# Tuning a helical minibinder for a RAMA domain protein

The target was a RAMA domain-containing protein from Sphingobacteriaceae, and the sequence used may represent just one of its domains.

Target sequence: MKYIEEPDITLEMLINVGLIDVGTILYASSDNAVTAILNVDGSITLTLNGLTKKYPYPSGAARAIRGVSISGWVFWRVKENNQFIELLKIKKRYLDL

Starting design, a 65-residue minibinder: NPMLEEIARKIAQLEKEYAAAVAAAKKDDSEENQLARDKAFSRLDSFKYTYEHFKERYEKELASQ

The predicted pose of the binder on its target:
């Protein structure tokens, strides 16, 4: 099975197949006013307290906000058709290709 | 289901890697060890959701037979 023998499914992989776009705004599930930007390599740029950092993994960016390890796939949401959906829903679309 | 078994073996490997990264960061809370822990968590988390997705799909197929 190709997906089982490949590296982790990443945001970069989702970008490459067109399921999510570079520059998409990611919204924190804890507060929609907290946002981050999706980069071309699947990393996430987040500004907290005036400090802008690039996080290689969505869970790392979520930890920067929550202070504990938490799934970035459910923590980060995007707007789609005026609704907030989790990154996990987009990952599921990839898994069903 | 061979696919689910393969993913489960990978998850077991990643759980060991994550536990080791957590222990290393507790012993030495450097930025490097924090990043390694976050990387290990991200990999484990991703594979767990992949497993749950295909497990749900497999169980639905069995229920429809």

All structures and binding effects described here came from computation, not from experiments.

The binder's second helix supplied most of the interface. At one end, L35 rested on target P56, and F41 lay against target S59, S69 and I70. In the middle, D45 hydrogen-bonded to target S71, and S46 and T50 to target K91. At the far end, H53 and R57 reached target D96. The first helix added a smaller patch, where M3, E6 and I7 gathered around target I4.

## 1. F41H

Swapping F41 for histidine was predicted to be harmless, though no improvement. The phenylalanine had touched target S59, S69 and I70, whereas the histidine hydrogen-bonded to target T52 with the binder in a different pose. The tie therefore said little about how histidine suited the original site. The starting design remained the running best.

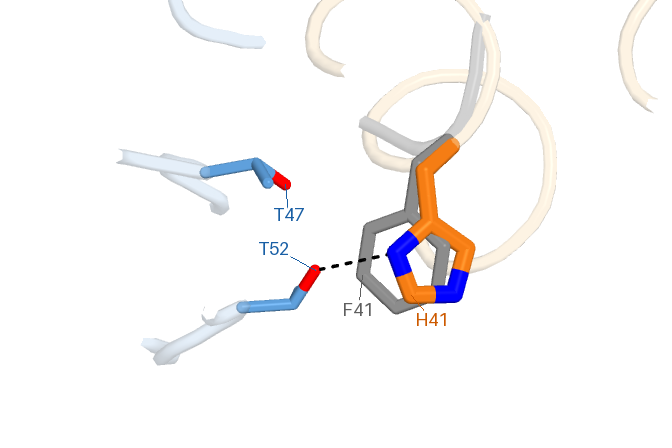
F41H near target T47 and T52, with the old binder laid onto the new pose, the old side chain gray, the new one orange and target residues blue. In every panel, a dashed line is a polar contact in that particular model; the discussion ignores those that don't recur across predictions.

## 2. D45M

D45M was expected to reduce affinity sharply. The aspartate, midway along the second helix, had hydrogen-bonded to target S71. Methionine is longer and a poor partner for a hydroxyl, which may explain why this design had no reliable placement on the target.

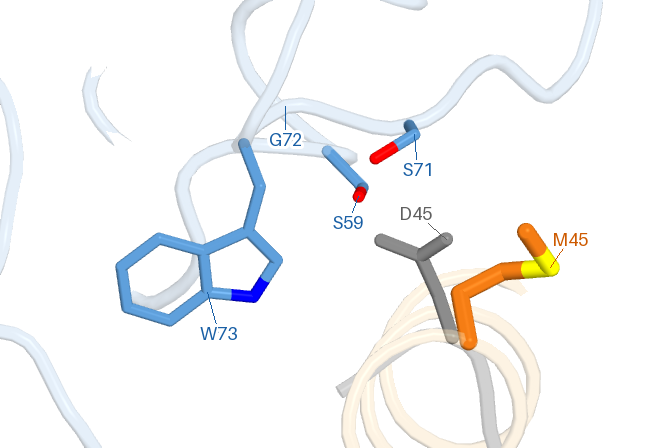
D45M laid onto the earlier pose, beside target S59, S71, G72 and W73.

## 3. D45A

With D45A, the design was far less likely to bind, by the model. Its pose was again uncertain. Alanine is too small to crowd the site, so the missing bond to target S71 seemed a better explanation than bulk. D45 stayed.

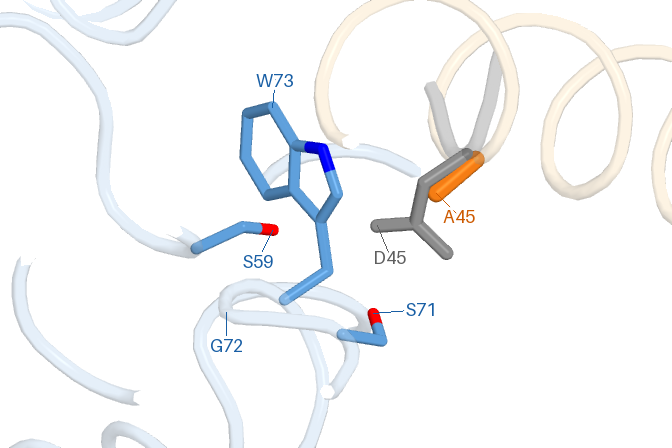
D45A on the earlier pose, with target S59, S71, G72 and W73.

## 4. E6R

E6R, in the first helix, was expected to enhance affinity and became the running best. The glutamate had touched target I4 but sat near the like charge of target E5. Arginine removed that pairing and hydrogen-bonded to the backbone of target I4, and either change may have helped. Binder I7 moved its contact from target I4 to P7, while binder M3 gained target Y3 and binder S46 bonded to target D8.

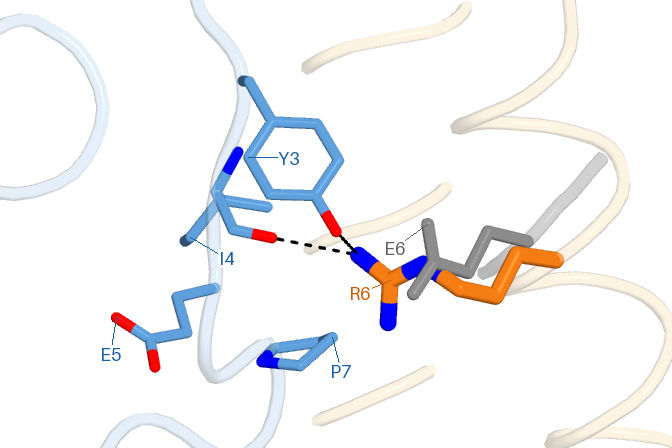
E6R beside target Y3, I4, E5 and P7.

## 5. F41L

Added to the E6R design, F41L was predicted to be very harmful. The ring had covered target S59, S69, I70 and S71, and leucine left no dependable pose. A flat ring may matter here more than hydrophobicity alone, although the tolerated histidine had come with a different pose.

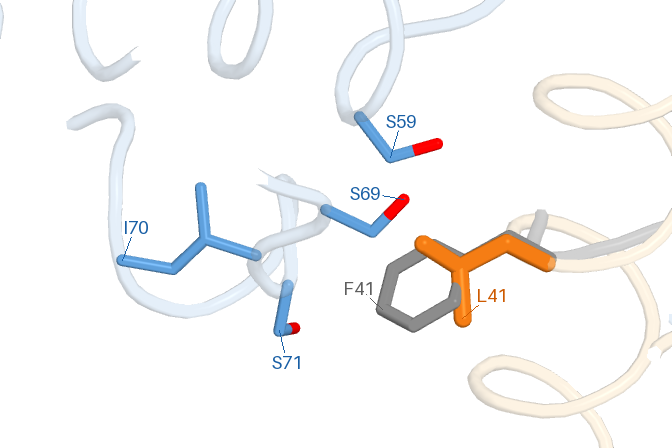
F41L overlaid on the earlier pose, among target S59, S69, I70 and S71.

## 6. S46Y

A large drop in affinity was expected from S46Y. The small serine had hydrogen-bonded to target D8, K91 and the backbone of I9. Tyrosine carries its hydroxyl much farther out and probably could not fit that network, and the model could not place the design with confidence.

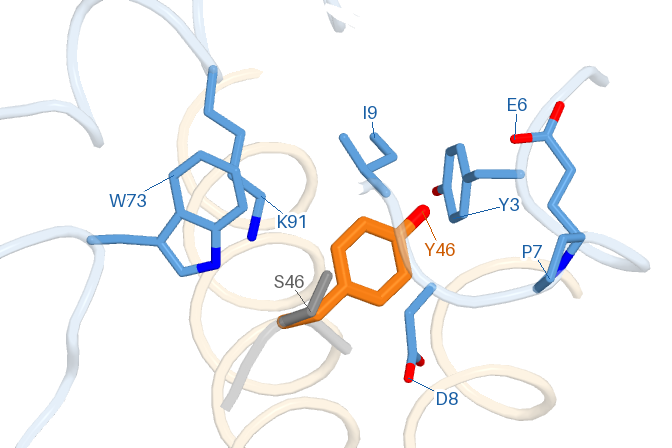
S46Y with nearby target residues, including D8, I9, W73 and K91.

## 7. D45L

By the model, D45L made binding much less likely. Leucine roughly matches aspartate in shape but cannot make its hydrogen bond to target S71. No trustworthy pose emerged, suggesting that shape alone was not enough.

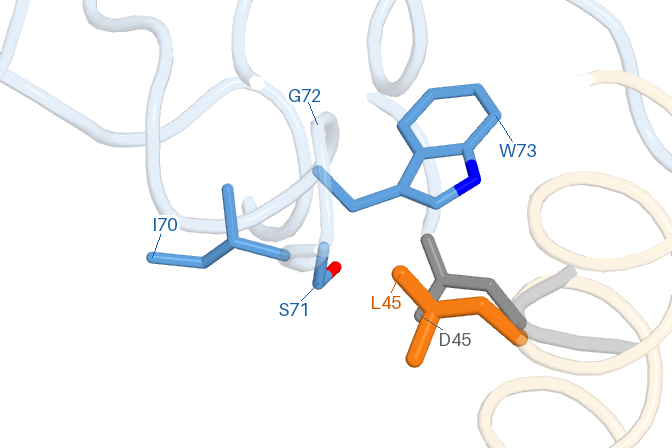
D45L set on the earlier pose, next to target I70, S71, G72 and W73.

## 8. Y49N

Y49N was predicted to be helpful, and it joined E6R in the running best. From the second helix, the tyrosine had leaned on target W73, V74 and L88. Asparagine kept only L88 of these but added packing and a hydrogen bond with target K91. Another polar partner for that lysine was apparently worth more than the ring's broader contact.

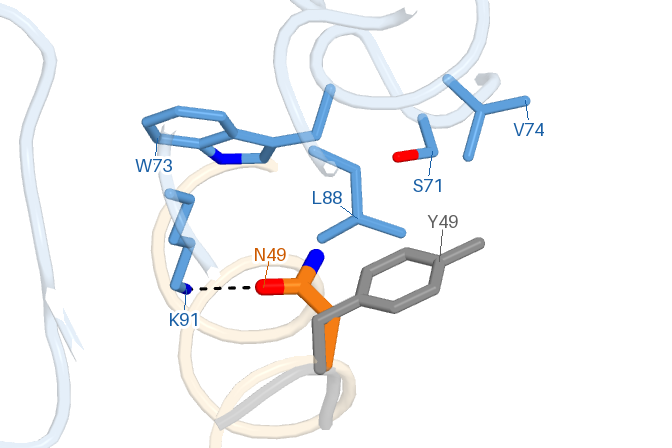
Y49N among target S71, W73, V74, L88 and K91.

## 9. S46E

S46E was expected to reduce affinity greatly. Glutamate gave up the serine's hydrogen bonds and put a negative charge beside target D8. The pose shifted, and target D8 lost its salt bridge with binder R43 and its contact with binder F47. Both replacements for S46 were larger than serine, and repulsion probably compounded the problem here.

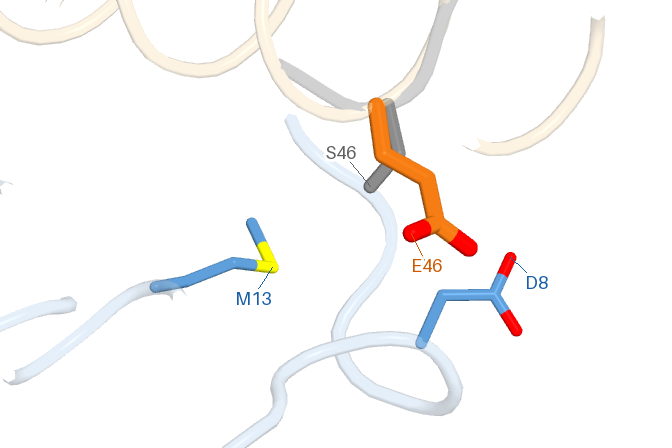
S46E near target D8 and M13, with the old binder laid onto the new pose.

## 10. N49S

N49S left the design about as likely to bind, by the model. Serine lost the packing against target L88 and K91 but kept the hydrogen bond to the lysine, supporting the idea that this bond was the useful feature. Binder D45 also gained a bond to the backbone of target G72. The running best kept N49.

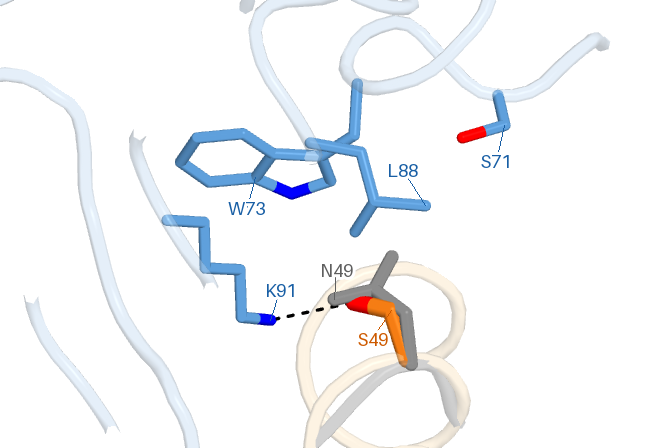
N49S with target S71, W73, L88 and K91.

## 11. R6M

The prediction for R6M was neutral, so R6 stayed. Methionine lost the backbone bond to target I4 and only grazed target Y3, I4 and P7, while binder M3 picked up target M1. Since an uncharged residue did about as well, the benefit of E6R may have come mostly from removing the glutamate.

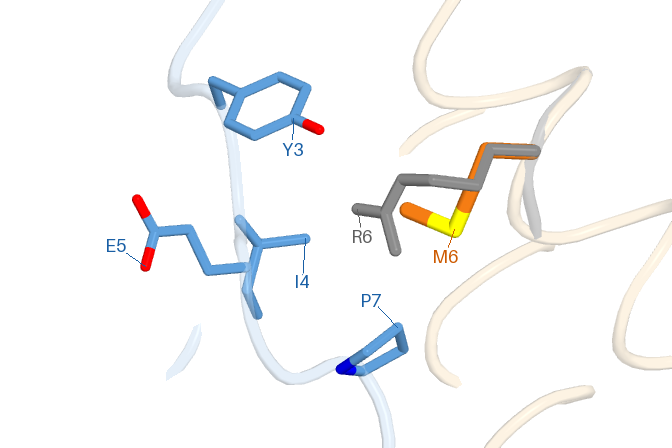
R6M alongside target Y3, I4, E5 and P7.

## 12. D45I

D45I was predicted to be severely harmful. Like the other nonpolar residues tried here, isoleucine could not replace the hydrogen bond to target S71, and the pose was unresolved. Its branching near the backbone may also have suited the helix poorly.

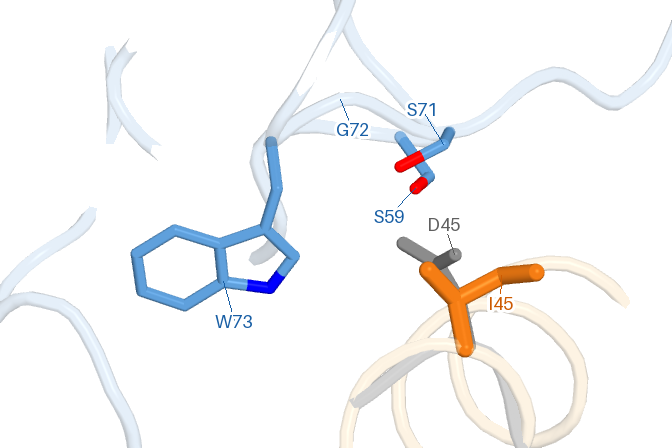
D45I placed on the earlier pose, near target S59, S71, G72 and W73.

## 13. F47H

Little change in affinity was expected from F47H, in the second helix. Phenylalanine had rested on target P7 and D8, whereas histidine hydrogen-bonded to target D8 and the backbone of target E6. Losses elsewhere may have offset these bonds, as binder S46 let go of target D8 and binder I7 left target P7. The mutation was not carried forward.

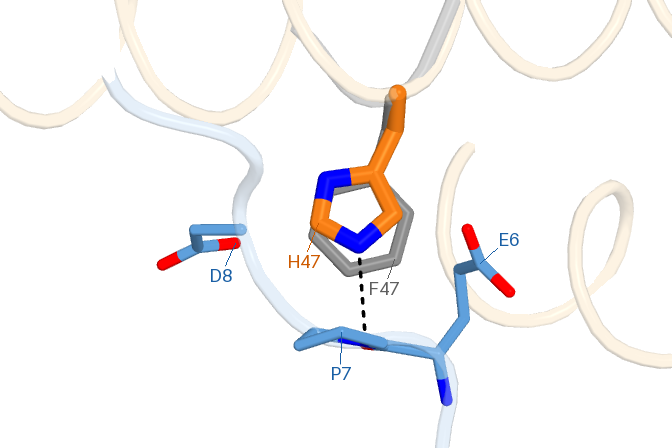
F47H beside target E6, P7 and D8.

## 14. L35Q

The model made binding far less likely with L35Q. Leucine had sat against target P56 at one end of the interface, and glutamine found no lasting contact. Binder N49 also lost its bond to target K91, although binder D38 gained a backbone bond to target S59. The hydrophobic contact with proline may have helped seat the whole helix.

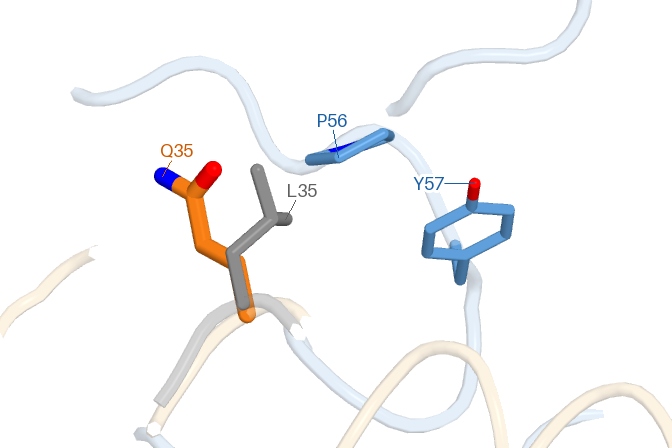
L35Q next to target P56 and Y57.

## 15. H53K

H53K was predicted to be strongly harmful. Like histidine, lysine lay against target K92 and L95, and it turned the hydrogen bond with target D96 into a salt bridge. Binder M3 exchanged target I4 for M1, and binder R57 bonded to the backbone of target L95. These contacts did not explain so large a setback.

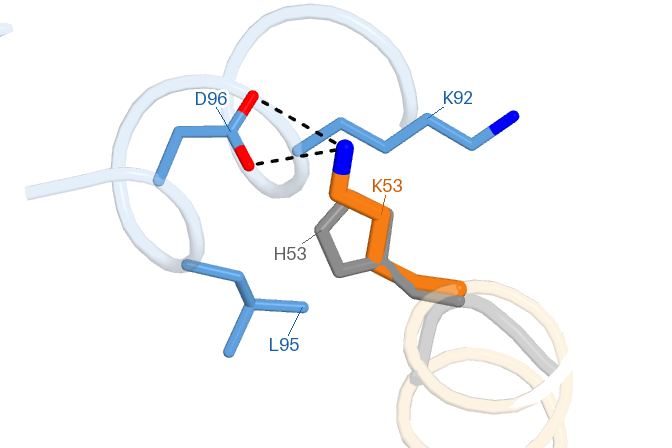
H53K with target K92, L95 and D96.

## 16. F47T

F47T was expected to enhance affinity and entered the running best. Threonine kept the contact with target P7 but not D8. Binder R43 now packed against target D8, binder R6 bonded to the backbone of target E5, and binder M3 reached target M1, while binder S46 lost its bond to target D8. The smaller side chain may have let the target's N-terminal stretch settle against both helices.

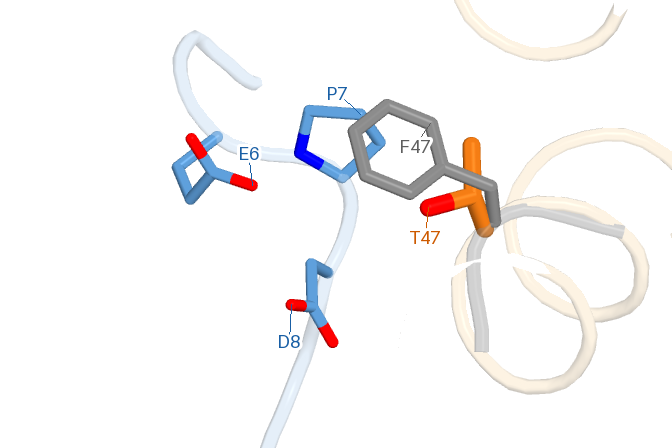
F47T near target E6, P7 and D8.

## What this target wants from a binder

The best design overall was E6R+Y49N+F47T. It had a confidently predicted interface and, by the model, was far more likely to bind than the starting design.

Final sequence: NPMLERIARKIAQLEKEYAAAVAAAKKDDSEENQLARDKAFSRLDSTKNTYEHFKERYEKELASQ

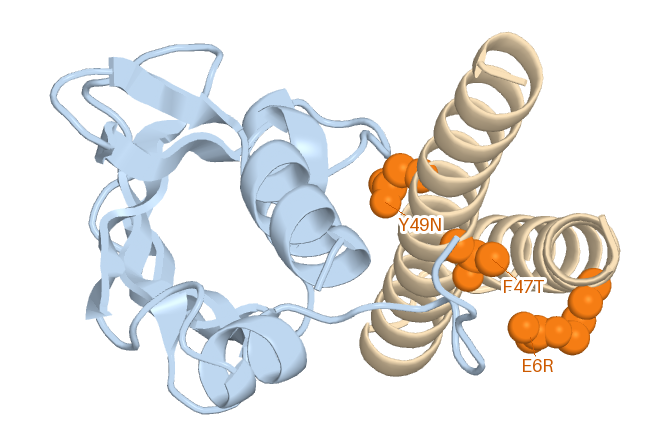
The whole final complex, with the target pale blue, the binder pale orange and the side chains of E6R+Y49N+F47T as orange spheres.

The predictions favored a polar center on the binder's second helix: aspartate at 45 for target S71, a small serine at 46 for target K91 and the I9 backbone, and asparagine or serine at 49 as another partner for that lysine. Nonpolar residues at 45, and tyrosine or glutamate at 46, carried heavy predicted costs.

Around that center, they favored leucine over glutamine at binder position 35, against target P56, and histidine over lysine at 53, against target K92, L95 and D96. Binder position 41 did better with a ring than with leucine, and only phenylalanine held the original pose. Along the target's N-terminal stretch, the predictions preferred a compact threonine to either ring tried at binder position 47, and arginine or methionine at binder position 6, avoiding a negative charge beside target E5.